Student: Which surface of the target, a bacterial SprT-like domain-containing protein, does this nanobody cover?

Tutor: It covers a patch of helices and neighboring loops, rich in glutamates, glutamines and tyrosines. Every structure and outcome here is computed, with no experimental measurement behind it.

Student: The target sequence is: MIYLQINGQIKNKKYIYGYLENLSRSLNIHRLRSKAIIVRFSKELDDGNQGNCWGDRKEGYITINIAKTCEGEPYSTAEMMQTLAHEMVHAKQYLRGELDGYSGSWKGRKPRNYQYHNQPWEKEAYAREEYLFGTCW

The starting nanobody is: QVQLQESGGGLVQAGGSLRLSCAASAALSDIRFIGWYRQAPGKERAAAAAALSGGLTTAADSVKGRFTISRDNAKNTVYLQMNSLKPEDTAVYYCAALLKSRAAHRYWGQGTQVTVSS

Predicted starting complex, target first:
């Protein structure tokens, strides 16, 4: 089983571990036993985003940050879990070598100037987040 | 960015019903979450009901079974059907949305007053 760690203060931590296991299986990354995914819940993220995903294949671990509040207003558990599904798609992209965090390459191709909504890695993550949340939570 | 326009608030007798509407300026498919919050006099604003991904909905325990959220994708509109209304449901009701975007920013409607007389 891929190593999964949750950091930060969050309720229902046992259920979130189960969710991460289900997500890992659905993304076919659960057997990467030498790899790790570290999920941190924080009041707010430094980049002002709902979530982010950091790492690359060479590092052996992925860091996911999930915001607990939106400009001071708490996110619901469902909102945070759908964001977490989105970021887990990025974790899969890094761990499978599909997205290179160092060069910005996508599936072995050189970086291109994409607008956010046209980024292939974001297109996949948005396309899958609802199904992953609904089937894994 | 998205604009949300609420309608349907008003005065109603206890036990009655109201339907609130929230028209969004963006396609509902571009919205990650959309739902209803309410703020009663002297209280902090709290979630009342929300439409989730996958066709799921949630509701606060105080309104469960009485409030139903629904959507019309063709009109980019979300509805809150409020039944069996009680005086404690008196509040300003706000529509709020999170877009499918990276920024942590919730968009708010102007609010519509619901008053339930005993």
């Amino acid at each position: 089983m891929i190593y999964l760690q949750i950091n930060g203060q969050i309720k229902n931590k046992k259920y979130i571990y189960g969710y991460l296991e289900n997500l890992s299986r659905s993304l076919n990354i659960h057997r990467l036993r030498s790899k790790a995914i570290i999920v941190r819940f924080s009041k707010e993220l430094d980049d002002g985003n709902q979530g982010n995903c950091w790492g690359d294949r060479k590092e052996g671990y992925i860091t996911i940050n999930i915001a607990k509040t939106c400009e001071g207003e708490p996110y619901s558990t469902a909102e945070m879990m759908q964001t977490l599904a989105h970021e887990m798609v990025h974790a899969k992209q890094y761990l499978r070598g599909e997205l290179d965090g160092y060069s910005g390459s996508w599936k072995g191709r050189k970086p291109r100037n994409y607008q956010y909504h046209n980024q292939p890695w974001e297109k996949e993550a948005y396309a899958r987040e609802e199904y992953l949340f609904g089937t894994c939570w | 960015q998205v604009q949300l326009q609420e309608s349907g608030g008003g005065l109603v007798q206890a036990g009655g019903s109201l339907r609130l509407s929230c028209a969004a300026s963006a396609a509902l498919s571009d919205i990650r979450f959309i739902g209803w919050y309410r703020q009663a006099p002297g209280k902090e604003r709290a979630a009342a009901a929300a439409a989730l991904s996958g066709g799921l909905t949630t509701a606060a325990d105080s309104v469960k079974g009485r409030f139903t959220i629904s959507r019309d994708n063709a009109k980019n509109t979300v509805y809150l059907q409020m039944n069996s209304l009680k005086p404690e449901d008196t509040a300003v009701y706000y529509c709020a949305a999170l877009l499918k975007s990276r920024a942590a920013h919730r968009y708010w409607g102007q609010g519509t007053q619901v008053t339930v007389s005993s």

Numbering runs sequentially along each chain, without an antibody scheme, and each variant builds on the incumbent, the best design so far. The binder's F33, in CDR1, rests against target A78, E79 and Q82. Does predicted binding survive F33->L intact?

Tutor: No, it weakens, and no reliable pose emerges. Leucine is still hydrophobic, but probably cannot replace the ring's broad contact with this helix.

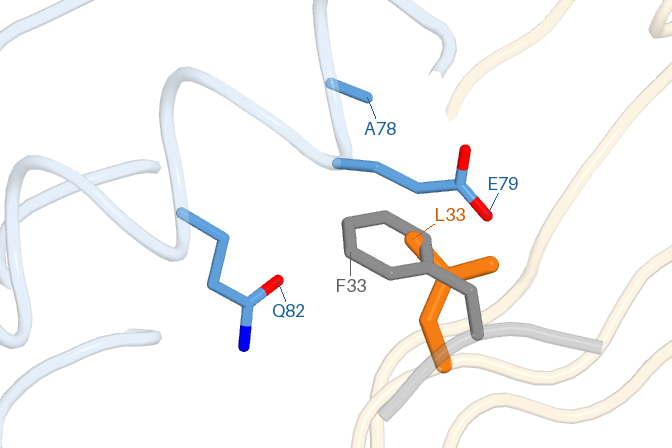
F33->L beside target A78, E79 and Q82, with the old side chain gray, the new one orange and target residues blue. Throughout, dashed lines are the polar contacts of just the one model drawn; the text follows the consensus of the predictions, so the two can differ.

Student: The binder's A103, in CDR3, hydrogen-bonds through its backbone to target Q50. Does F33->P/A103->E show enhanced affinity over the incumbent?

Tutor: No, predicted affinity is greatly diminished, and the placement is uncertain. Proline removes the ring and constrains the backbone, while glutamate adds negative charge near an acidic surface. Either could be responsible.

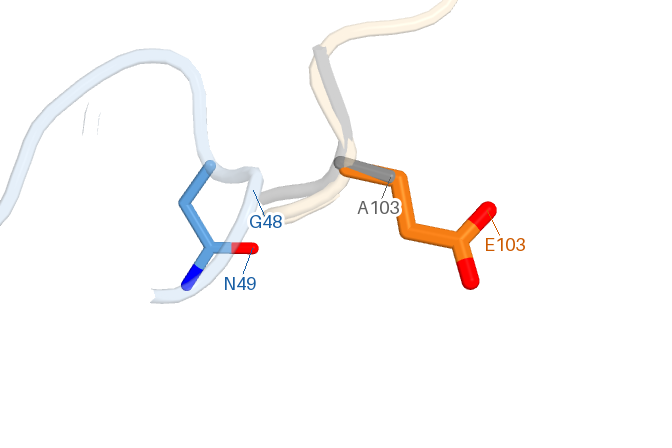
A103->E near target G48 and N49.

Student: In CDR3, R102 lies against target N49 and Y116 and pairs backbones with Q50. Does R102->F improve complementarity?

Tutor: No, modelled binding worsens, without a dependable pose. A rigid, uncharged ring may suit this partly polar site less than flexible arginine does.

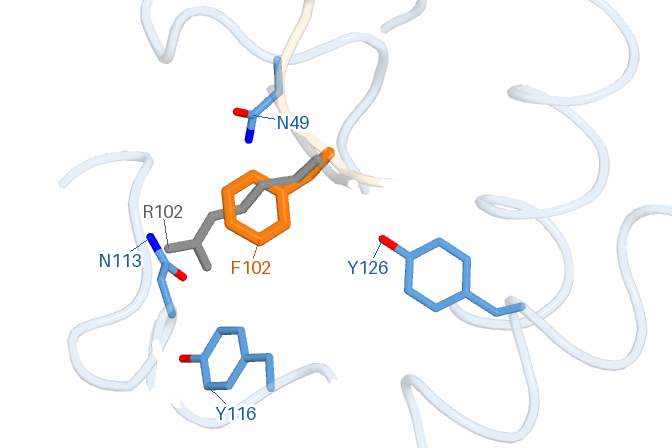
R102->F with target N49, N113, Y116 and Y126.

Student: Also in CDR3, the backbone of S101 bonds to target Q50 and Y126, and H105 touches and hydrogen-bonds to target E71. Good or bad for binding: S101->D/H105->K?

Tutor: Good, by prediction, and this becomes the incumbent. D101 keeps both backbone bonds, while K105 forms a salt bridge with E71. That charge pair is a plausible explanation, though neither edit is tested alone.

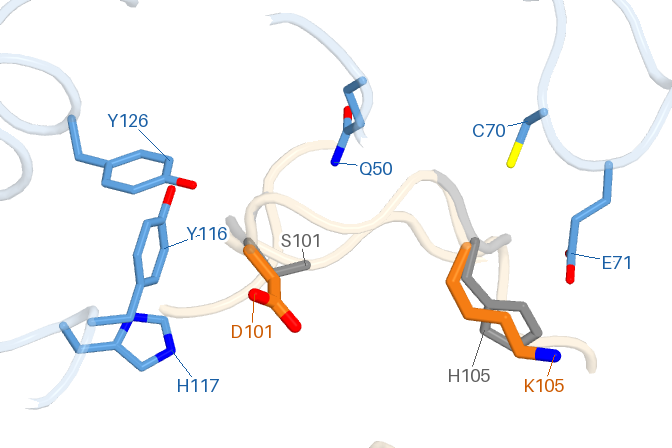
S101->D/H105->K among target Q50, C70, E71, Y116, H117 and Y126.

Student: R32, in CDR1, hydrogen-bonds to target Q50 and T83 and makes a salt bridge with E129. Is R32->L deleterious?

Tutor: Yes, severely so in the prediction, which finds no convincing pose. Leucine offers neither charge nor side-chain hydrogen bonds, so it presumably leaves those polar partners unsatisfied.

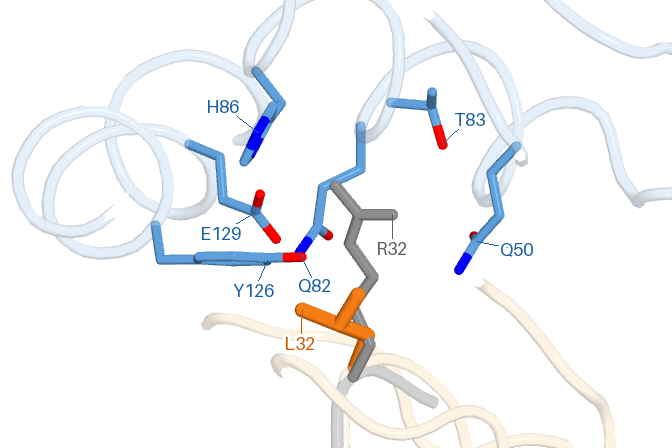
R32->L, laid onto the earlier design's pose, with target Q50, Q82, T83, H86, Y126 and E129.

Student: L52, in CDR2, touches target A78. K100, in CDR3, lies against target Y126 and pairs with E130. Consider L52->R/K100->R. Does it raise, lower or preserve binding?

Tutor: It lowers predicted binding sharply. R52 bonds to target Q82 and reaches E130 and F133. R100 stays on Y126 and gains a backbone bond to target H117, but the salt bridge disappears, as does the binder's S53 packing against E130. The two arginines may crowd the area around E130.

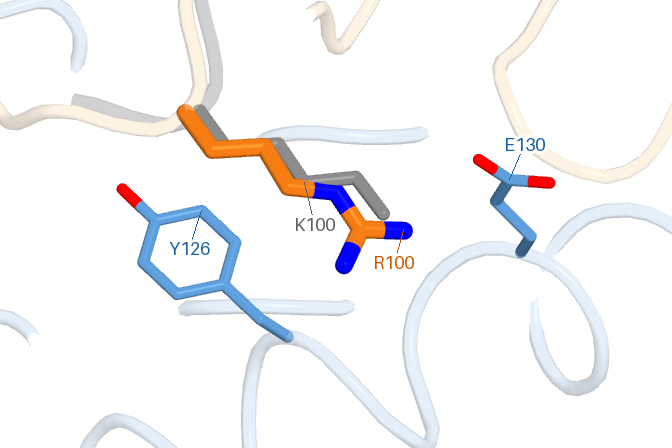
K100->R beside target Y126 and E130.

Student: Back to the binder's A103, with its backbone bond to target Q50. Does binding survive A103->K intact?

Tutor: Yes, and it is predicted to improve, so this edit is carried forward. The Q50 bond remains. The binder's R102 gains a backbone bond to target Y126, while D101 loses its bonds to Q50 and Y126. Those shifts hardly explain the gain, though added positive charge may suit the acidic surface.

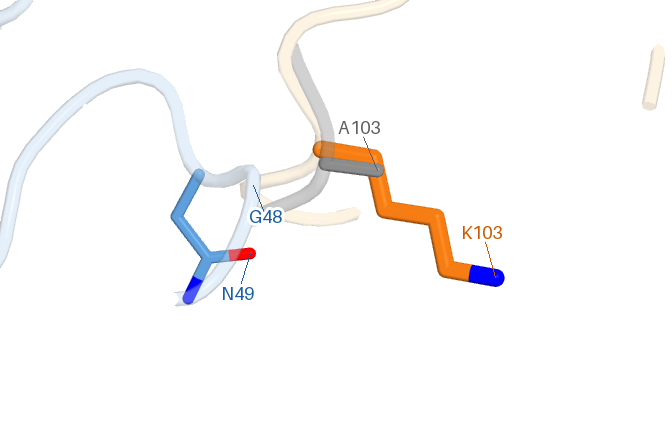
A103->K near target G48 and N49.

Student: R32 still engages target Q50, T83 and E129, and S53, in CDR2, touches and bonds to target E130. Does R32->V/S53->R show enhanced affinity?

Tutor: No, computed affinity is much diminished, and no trustworthy pose remains. Valine, like leucine, cannot make R32's polar contacts, and arginine may be too bulky at 53. Their effects cannot be separated.

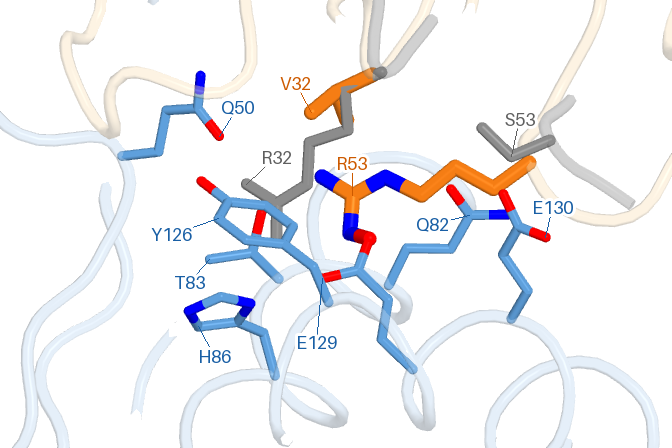
R32->V/S53->R with target Q50, Q82, T83, H86, Y126, E129 and E130.

Student: R32 has those same partners, while R102 contacts target N49, Q50, Y116 and Y126. Does R32->K/R102->Y improve complementarity?

Tutor: No, predicted binding worsens greatly. K32 keeps the bonds to Q50 and T83 but loses the E129 salt bridge. Y102 leaves N49 and Y116, lies against Q50, H86 and Y126, and bonds to target H86 and E129. Those new bonds may not repay the lost charge pair, though either edit could be at fault.

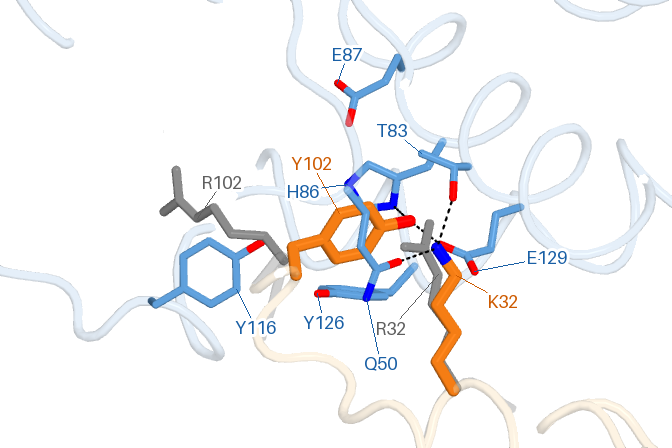
R32->K/R102->Y among target Q50, T83, H86, E87, Y116, Y126 and E129.

Student: L98, in CDR3, sits against target Y75 and E79. Good or bad for binding: L98->R?

Tutor: Very bad, the prediction says, with no clear docking position. Although E79 offers an opposite charge, the spot beside Y75 seems to prefer compact nonpolar packing.

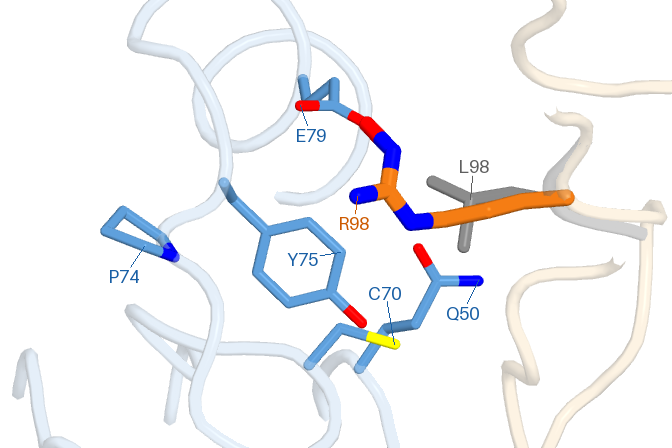
L98->R with target Q50, C70, P74, Y75 and E79.

Student: In CDR3, A104 pairs backbones with target G48 and touches N49, while R106 forms a salt bridge with target E79. Is A104->P/R106->K deleterious?

Tutor: Yes, strongly deleterious as modelled, leaving the pose unresolved. Proline lacks a backbone NH and could disrupt the G48 pairing, while lysine keeps the charge but has less reach. Neither can be blamed individually.

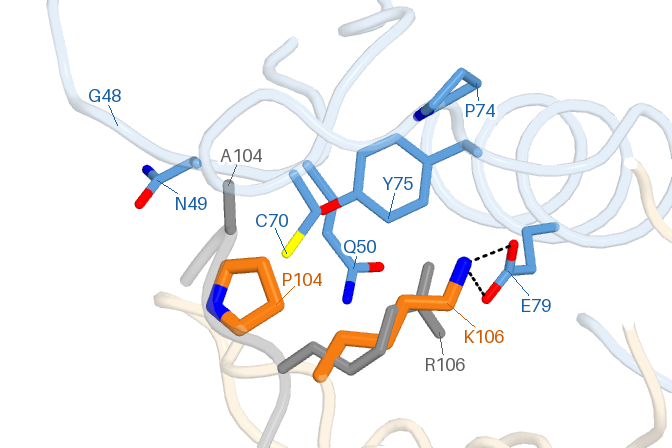
A104->P/R106->K with target G48, N49, Q50, C70, P74, Y75 and E79.

Student: Consider L52->T, at the CDR2 leucine touching target A78. Does it raise, lower or preserve binding?

Tutor: It raises predicted binding, giving a new incumbent. T52 touches and hydrogen-bonds to target E130, against which the binder's S53 no longer packs. The binder's W108 also meets target E73. A small polar side chain seems to suit this spot.

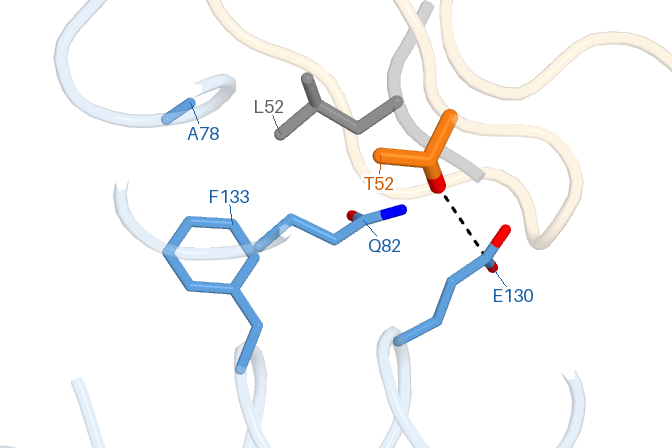
L52->T among target A78, Q82, E130 and F133.

Student: L56, in CDR2, leans on target F133, and L98 still contacts target Y75 and E79. Does binding survive L56->G/L98->I intact?

Tutor: Yes, and it improves in the model, so both edits stay. G56 only grazes A78 and F133, while I98 fits against target C70 and Y75. The binder's F33 moves from A78 to Y75, framework Y37 meets target E73, and T52 gains A78. The bonds from T52 to E130 and R32 to T83 are lost. The interface may settle more snugly, but neither edit earns the credit alone.

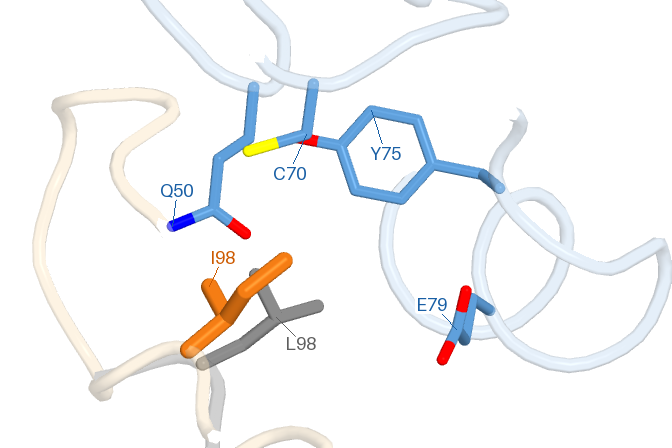
L98->I with target Q50, C70, Y75 and E79.

Student: G55, in CDR2, only brushes target F133. Does G55->L show enhanced affinity?

Tutor: No, expected affinity falls steeply. L55 reaches target G134, and the binder's R32 and R106 gain contacts with Y126 and E79. However, binder F33, T58 and L99 lose theirs with target Y75, S76 and Q50, respectively. Added bulk or lost glycine flexibility may shift the whole binder.

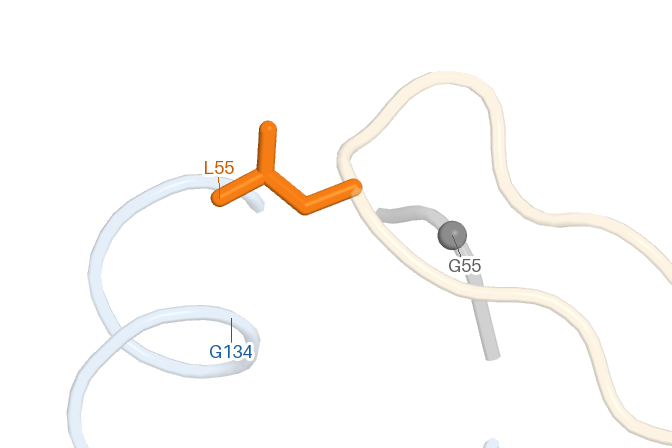
G55->L beside target G134.

Student: The binder's I98 rests against target C70 and Y75. Does I98->R improve complementarity?

Tutor: No, predicted binding is far worse, with no credible pose. As before, arginine seems too long and charged for this position.

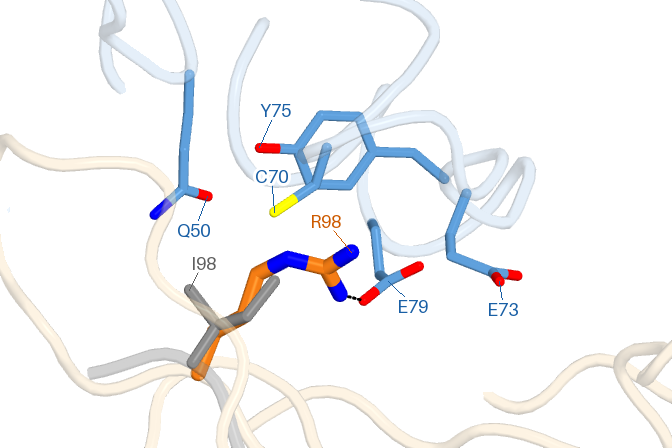
I98->R with target Q50, C70, E73, Y75 and E79.

Student: Which design is best overall?

Tutor: The one carrying L52->T/L56->G/L98->I/S101->D/A103->K/H105->K. Its interface is confidently modelled, and its predicted binding is far better than at the start.

Its sequence is: QVQLQESGGGLVQAGGSLRLSCAASAALSDIRFIGWYRQAPGKERAAAAAATSGGGTTAADSVKGRFTISRDNAKNTVYLQMNSLKPEDTAVYYCAAILKDRKAKRYWGQGTQVTVSS

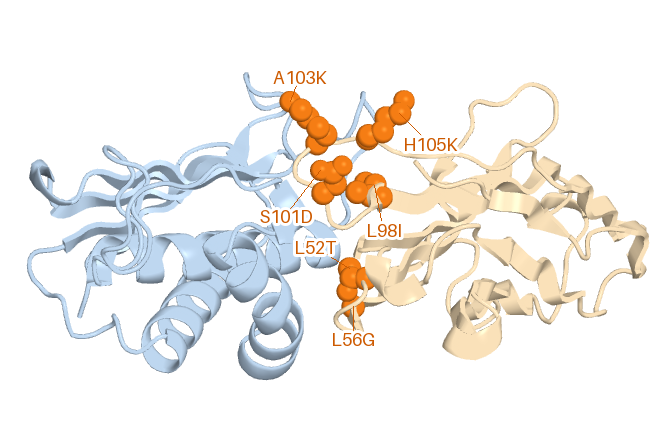
The whole final complex, with the target pale blue, the binder pale orange and side chains that differ from the start as orange spheres.

Student: What does this target want from a binder?

Tutor: In CDR1, the predictions favor arginine at 32 for target Q50 and E129, and an aromatic ring at 33 against Y75, E79 and Q82. In CDR2 they favor small residues, with T52 and S53 bonding to target Q82, S53 also to E130, and glycine at 55.

In CDR3 they favor a branched hydrophobe at 98 against target C70 and Y75, and a backbone able to bond with G48 and Q50. Positive side chains suit particular places: K100 by target E130, R102 along Y116, K103 by the backbone of D47, K105 by E71 and R106 by E73.

They disfavor arginine at 98, leucine at 32, 33 or 55, and phenylalanine at 102. Proline at 33 or 104 and arginine at 52 or 53 also look risky, though those appear only in paired edits.